# Mutating a nanobody against an HNH endonuclease

The target is an HNH endonuclease from Enterobacteriaceae.

Target sequence: MILSRAKLIAEGFTLTKSARFGIRRKGNAVGSIQCKRPICSTYAGQCTPIADVIYTLAVGDIPEGHKVVLLNPEGPFTVDNVALLTPEEAKARISRIRSEGAKGKRSPKPAGLPKGIMERKPGYYVASFMCDGKRHNKAGKDISELTVWLLRERDGLSIGEIV

Starting nanobody, numbered sequentially along the chain: QVQLQESGGGLVQPGGSLRLSCAASGLDSSYYNEGWFRQAPGKEREFVAMIRSSGGSTDYADSVKGRFTISRDNGKNTVYLQMDSLKPEDTAVYYCAAIFKNYFNPYKAEYYQSWGQGTQVTVSS

Folding the sequences together gives this model.
Amino acid sequence: MILSRAKLIAEGFTLTKSARFGIRRKGNAVGSIQCKRPICSTYAGQCTPIADVIYTLAVGDIPEGHKVVLLNPEGPFTVDNVALLTPEEAKARISRIRSEGAKGKRSPKPAGLPKGIMERKPGYYVASFMCDGKRHNKAGKDISELTVWLLRERDGLSIGEIV
Amino acid sequence: QVQLQESGGGLVQPGGSLRLSCAASGLDSSYYNEGWFRQAPGKEREFVAMIRSSGGSTDYADSVKGRFTISRDNGKNTVYLQMDSLKPEDTAVYYCAAIFKNYFNPYKAEYYQSWGQGTQVTVSS
């Protein structure tokens, strides 16, 4: 079953900041953590990821092949903490996690942040890379802006090449 | 779902100016970054400009940088594209589009979730 914004609304789902998992169904706070996963029951299944519900209520149907993640798994259940990854970004994230594990490094919980971006404090990010022995940084609240900065400054891509 | 409505297109002489408007309704604009794409005959839609919901930062295609200015009136849920120093090469159908704010790469048209109907801009002697 694929999530639909219209069907979630018909089932009485709403976004809210007053509930633990950011959503209510027919006025009741819903969701739980099972096997370290924040989930709730929906018409589409018993183990529907909370982030999927938040994205779908806020925006609409999740595009085919895309993955919804929390930017910070320890952060709040809000639209601001949800990201939509392309198939390529989702694959790159998995590959990065496997590479760090193969080197024996302990990784924090998988985050939705792109490579080269770290959360310095809640909702505040730093993009960083090394070039010719110098570290280059950009900080801010907007991950899309930081991602574009990395593509241009780290990777040398023009807007036409980024597509 | 977000509904987008463009206006302001038309016929203008080279060197002239136009201001396009994009009115949004249906959802809180704070969930979206908004942009403009254009499509010339026989070509694919190409990125023109975008404005971010948080902080209001902007980005422009190299071909329009310094001539086009994107801005937002959050009180009216309206995004504007001020187009100055227009060239015949700017002739296209201009589309307003919306993308989820935490969608990292905003430059490909296929990543945008909502689109307006388009407005024709023709730059001709």

Every structure and outcome here is a computed prediction, and none was measured at the bench.

## Step 1: Tyr32Trp + Tyr107Ser

The nanobody's Tyr32, in CDR1, lay against target Val59 and hydrogen-bonded to its backbone, while Tyr107, in CDR3, covered target Val148, Ile159 and Ile162. The variant was predicted to bind worse than the parent, the best design so far. The pose shifted, Trp32 kept the packing without the hydrogen bond, and Ser107 made no lasting contact. Serine was probably too small for that hydrophobic patch, though either loss could have mattered.

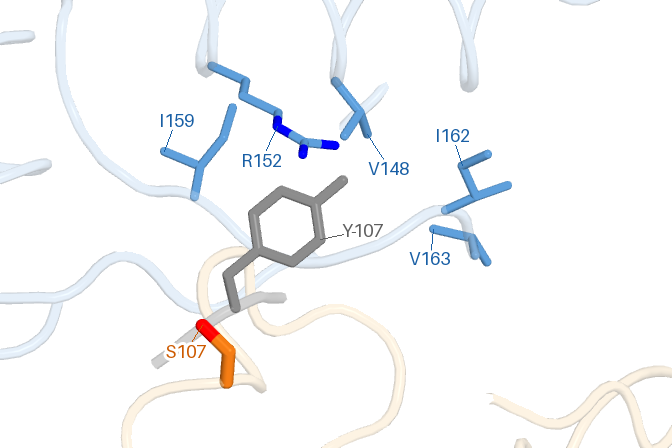
Tyr107Ser near target Val148, Ile159 and Ile162, with the old side chain gray, the new one orange and target residues blue. These views use one predicted model apiece and draw its polar contacts as dashes; a bond that most other predictions lack is treated as absent in the text.

## Step 2: Leu27Phe + Phe104Leu

Leu27 in CDR1 touched target Arg5. Phe104 in CDR3 nestled among target Leu71, Ala83, Leu85, Pro114, Ile143 and Thr147, its backbone hydrogen-bonded to target Ser144. Computed binding fell sharply. Phe27 had no stable partner, and Leu104 touched only target Glu89. Vacating the largely hydrophobic pocket was the likelier cause.

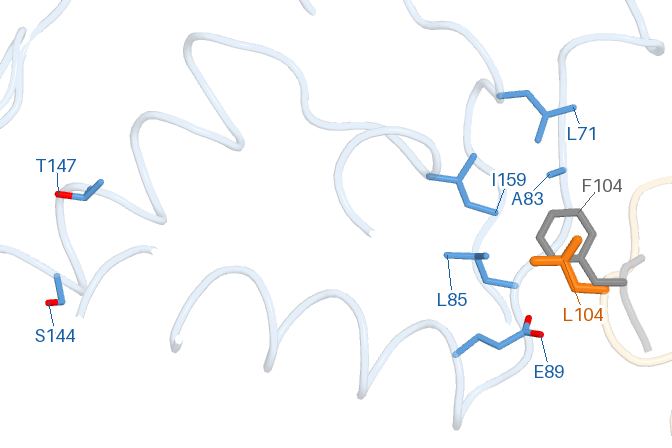
Phe104Leu with target Leu71, Ala83, Leu85, Glu89 and Thr147.

## Step 3: Phe100Ile + Phe104Arg

Both CDR3 phenylalanines changed: Phe100, seated against target Tyr55, Val59, Val79, Val82 and Ala83, and Phe104, in its own pocket. This pair was predicted to bind far worse, and no reliable pose emerged. Presumably isoleucine could not replace a broad ring, or arginine's charge suited the nonpolar pocket poorly, or both.

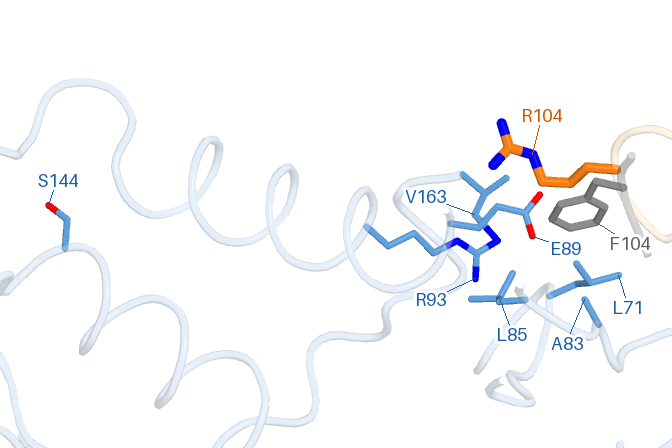
Phe104Arg near target Leu71, Ala83, Leu85 and Glu89.

## Step 4: Asn33Thr + Ser54Pro

Asn33 in CDR1 only grazed target Ser144, as Ser54 in CDR2 did target Asp142. Computed binding went down steeply, and the nanobody could not be placed with confidence. Such faint contacts did not explain the drop, though proline may have distorted CDR2.

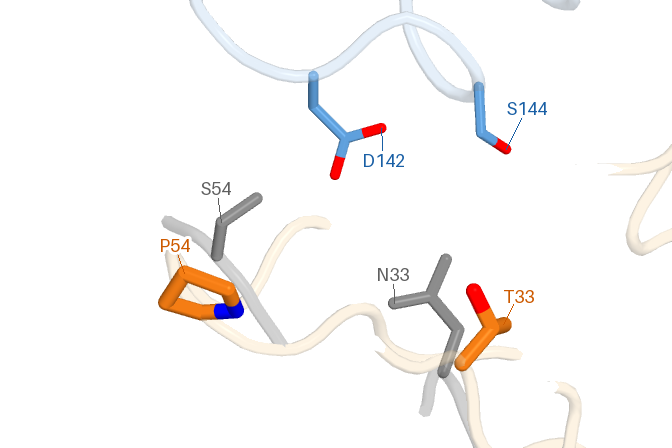
Ser54Pro and Asn33Thr near target Asp142 and Ser144, with the variant laid onto the parent's pose.

## Step 5: Phe100Tyr + Tyr103Leu

Phe100 occupied its hydrophobic site, and Tyr103, also in CDR3, hydrogen-bonded to target His66 and leaned on target Leu84 and Thr86. The variant was predicted to bind much worse, with no trustworthy pose. An added hydroxyl may have been hard to bury at position 100, and leucine could not have kept the side-chain hydrogen bond at 103.

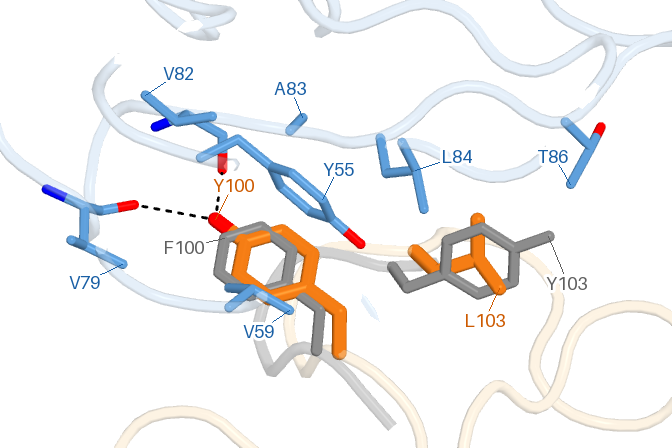
Phe100Tyr and Tyr103Leu with target Tyr55, Val59, Val79, Val82, Leu84 and Thr86.

## Step 6: Phe100Leu + Asn102His

Next to Phe100 and its valine-rich site, the nanobody's Asn102 hydrogen-bonded to the backbone of target Asp80 and Val82 and paired main chain to main chain with target Leu84. Again computed binding dropped a long way, leaving the pose uncertain. Histidine may have been too bulky for that close fit along the target's strand, but the lost ring at 100 was an equal suspect.

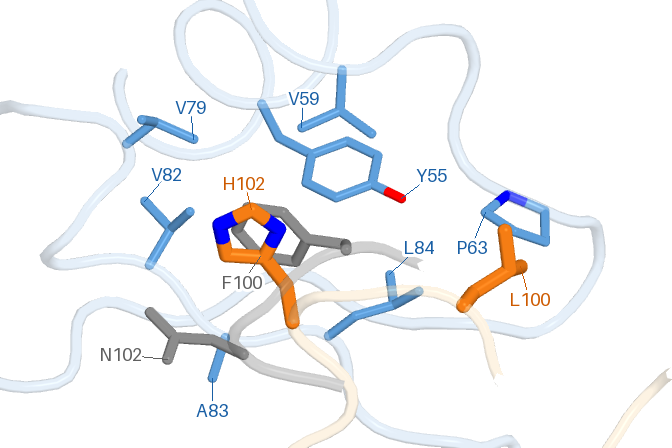
Asn102His and Phe100Leu beside target Val59, Val79, Val82, Ala83 and Leu84.

## Step 7: Tyr32Asp + Tyr107Trp

These mutations replaced the tyrosine against target Val59 and the one over target Val148, Ile159 and Ile162. The prediction was for much worse binding, without a dependable pose. Aspartate put a charge where a ring had met a valine, and tryptophan may have crowded the other patch.

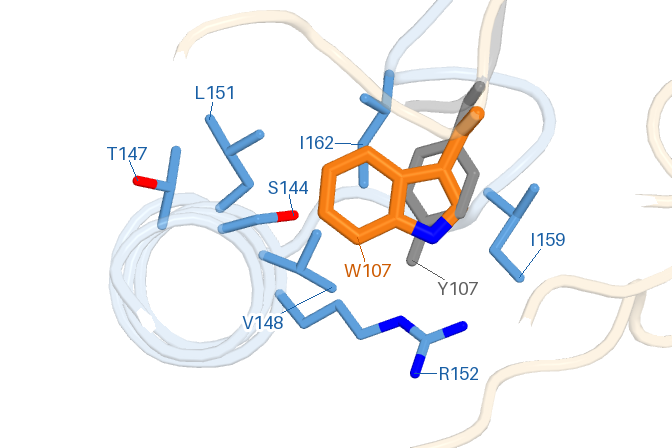
Tyr107Trp near target Val148, Ile159 and Ile162, with the variant superposed on the parent's pose.

## Step 8: Asp59Lys + Tyr103Gln

The nanobody's Asp59, in CDR2, formed a salt bridge with target Arg152, and Tyr103 contacted target His66, Leu84 and Thr86. Computed binding went up, and this variant became the parent.

In a shifted pose, Lys59 formed a salt bridge with target Glu161 and touched Val163, the target's last residue. Gln103 rested on target Leu84 and made a main-chain hydrogen bond with Val163. The nanobody's Arg52 also gained a salt bridge to target Glu145. Engaging the target's C-terminal tail may have helped, but neither mutation could be credited alone.

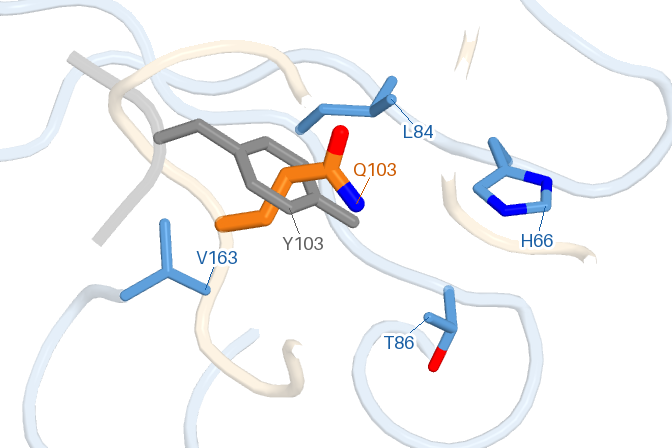
Tyr103Gln with target His66, Leu84, Thr86 and Val163.

## Step 9: Ser54Thr + Gln103Lys

In the new parent, Ser54 hydrogen-bonded to target Asp142, and Gln103 contacted target Leu84 and Val163. The variant was predicted to bind far worse, and its placement was unreliable. Threonine's extra methyl might have disturbed CDR2, or position 103 might have preferred a neutral polar group to a charge.

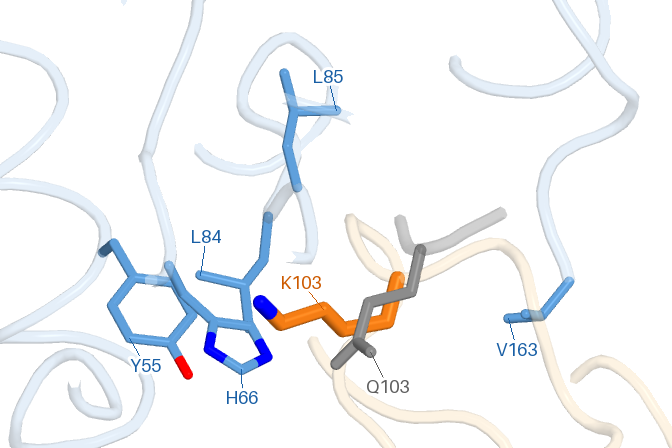
Gln103Lys near target His66, Leu84 and Val163, with the variant laid onto the parent's pose.

## Step 10: Arg52Asp + Asn102Tyr

Arg52 in CDR2 formed salt bridges with target Asp142 and Glu145 and reached the tail. Asn102 hydrogen-bonded to target Ser144 and the backbone of target Val79, Asp80 and Val82. A large fall in computed binding followed.

The pose moved, and Asp52 held no contact, as might be expected of an acid facing acids. Tyr102 kept the main-chain pairing with target Leu84 and packed against target Leu71, Val82 and Val148, but lost asparagine's other hydrogen bonds. The added packing apparently could not offset these polar losses.

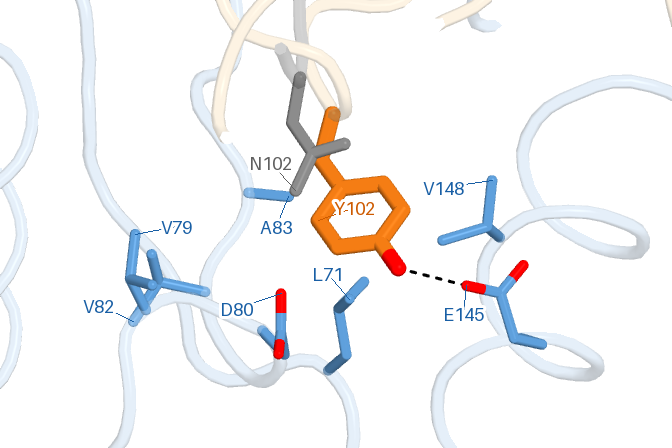
Asn102Tyr among target Leu71, Val79, Asp80, Val82, Ala83 and Val148.

## Step 11: Tyr32Glu + Phe100Tyr

The nanobody's Tyr32 and Phe100 both lay against target Val59, with Phe100 extending to target Tyr55, Val79, Val82 and Ala83. This combination was predicted to bind much worse and yielded no convincing pose. It echoed steps 5 and 7, suggesting that this nonpolar surface disfavored an acid at 32, a hydroxyl at 100, or both.

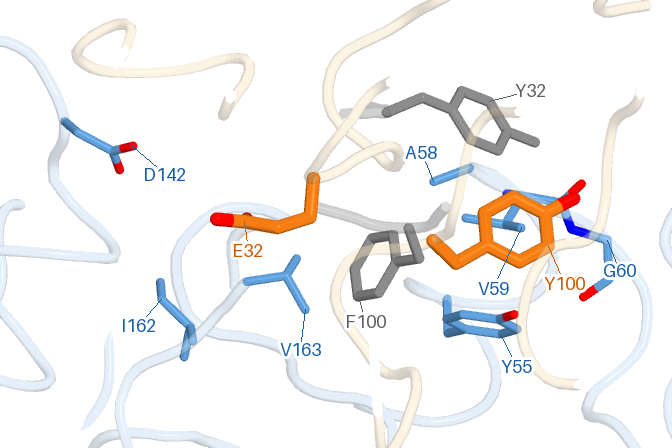
Phe100Tyr and Tyr32Glu near target Tyr55, Ala58 and Val59, with the variant superposed on the parent's pose.

## Step 12: Lys59Asp + Tyr107Leu

Lys59 held target Glu161 and Val163, while Tyr107 had no persistent contact in this parent. With the original aspartate back at 59 and leucine at 107, the nanobody was predicted to bind better, and it became the parent.

The pose shifted again. Leu107 packed against target Val148 and Ile159, and Asp59 touched Val148 without regaining its salt bridge. The nanobody's framework Phe47 returned to target Ile159, and Tyr32 and Arg52 recovered their hydrogen bonds to target Val59 and Ser144. A compact hydrophobe plausibly suited this patch, although the reversion may have contributed.

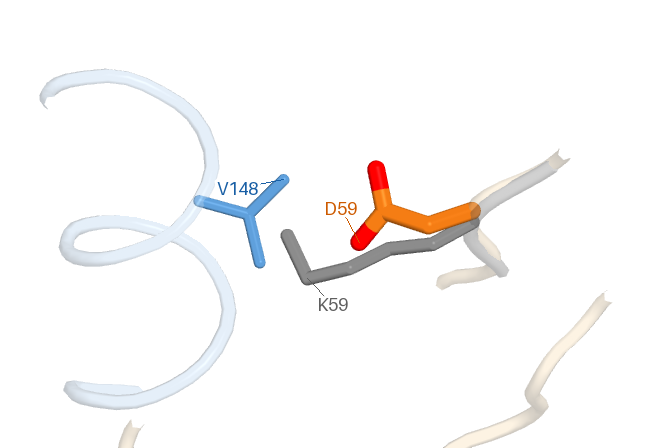
Lys59Asp beside target Val148, with the old binder laid onto the new pose.

## Step 13: Ser57Asp + Ala109Glu

Ser57 in CDR2 just brushed target Glu145, and Ala109 in CDR3 had no regular partner. Computed binding went down heavily. Glu109 found no partner either, while Asp57 sat close to target Glu145, and the nanobody's Arg52 lost its bonds to target Asp142 and Ser144. Repulsion at this acidic patch was the likely cause.

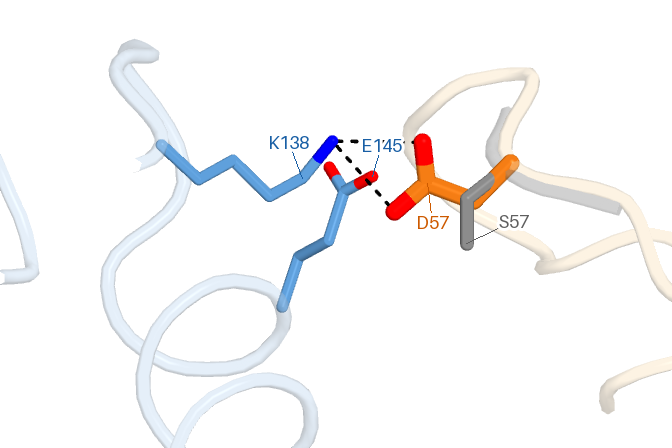
Ser57Asp near target Lys138 and Glu145, with the old binder laid onto the new pose.

## Step 14: Phe100Trp + Leu107Tyr

Phe100 now touched target Leu84 as well as its usual site, and Leu107 lay on target Val148 and Ile159. The variant was predicted to bind far worse.

Trp100 hydrogen-bonded to the backbone of target Val82 but lost Ala83 and Leu84, while Tyr107 kept leucine's contacts and added target Ile162. Between them, the nanobody's Gln103 and Phe104 lost their hydrogen bonds to target His66 and Ser144. The larger side chains may have nudged CDR3 out of its close fit.

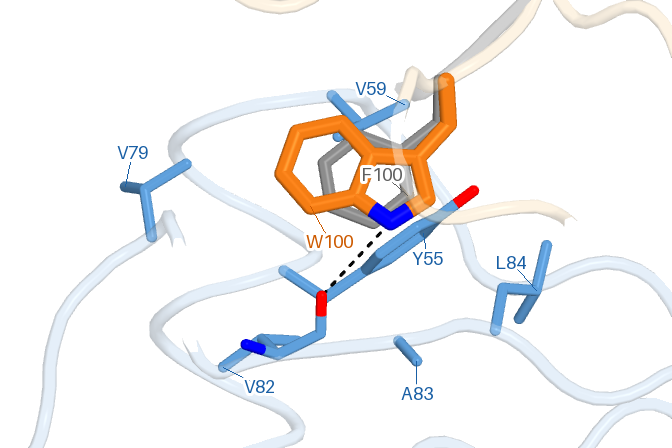
Phe100Trp with target Tyr55, Val59, Val79, Val82, Ala83 and Leu84.

## Step 15: Ser30Glu + Phe104Ile

Ser30 in CDR1 skimmed target Asp80, and Phe104 filled the pocket between target Leu71, Ala83, Pro114, Ile143 and Thr147. Computed binding dropped sharply. Glu30 made no lasting contact, and Ile104 touched only target Ala83, Leu85 and Glu89. As with leucine in step 2, a branched aliphatic side chain seemed unable to hold the ring's place.

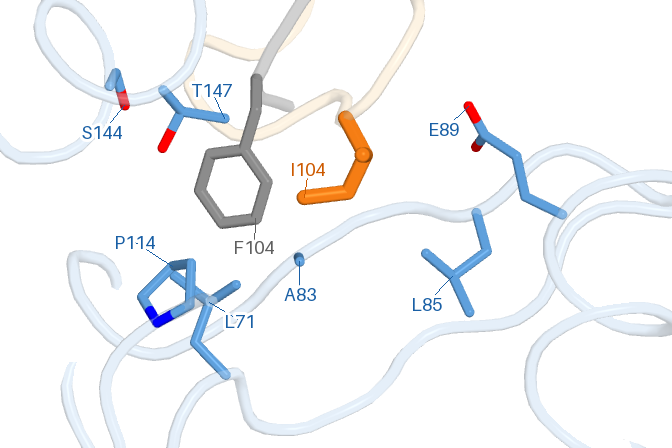
Phe104Ile with target Leu71, Ala83, Leu85, Glu89, Pro114 and Thr147.

## The best design

The step 12 design finished best, with a confidently modelled interface and better computed binding than the start. Because position 59 had reverted, it differed only by Tyr103Gln + Tyr107Leu.

Final sequence: QVQLQESGGGLVQPGGSLRLSCAASGLDSSYYNEGWFRQAPGKEREFVAMIRSSGGSTDYADSVKGRFTISRDNGKNTVYLQMDSLKPEDTAVYYCAAIFKNQFNPLKAEYYQSWGQGTQVTVSS

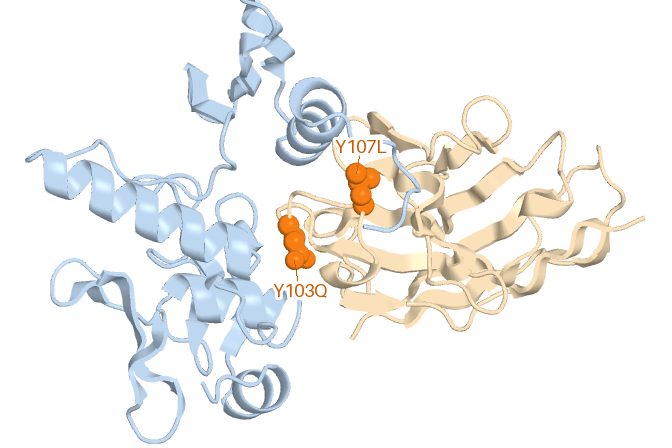
The final complex, with the target pale blue, the nanobody pale orange and the side chains that differ from the start as orange spheres.

## What this target wants

Mutations always came in pairs, so preferences at single positions remain inferences. The predictions favored a CDR3 anchored by Phe100, against target Tyr55, Val59, Val79 and Val82, and Phe104, in the pocket by target Leu71, Pro114 and Ile143. Between them, Asn102 supplied a small amide to bond with the target's backbone. Every variant replacing one of these residues was predicted to bind far worse.

The predictions also favored neutral, polar Gln103 beside target His66, a medium-sized hydrophobe such as Leu107 on target Val148 and Ile159, Tyr32 against target Val59, and positive Arg52 facing target Asp142 and Glu145. They argued against acids at nanobody positions 32, 52 and 57, against replacing Ser54 with proline or threonine, and against adding bulk to CDR3 at the cost of its hydrogen bonds.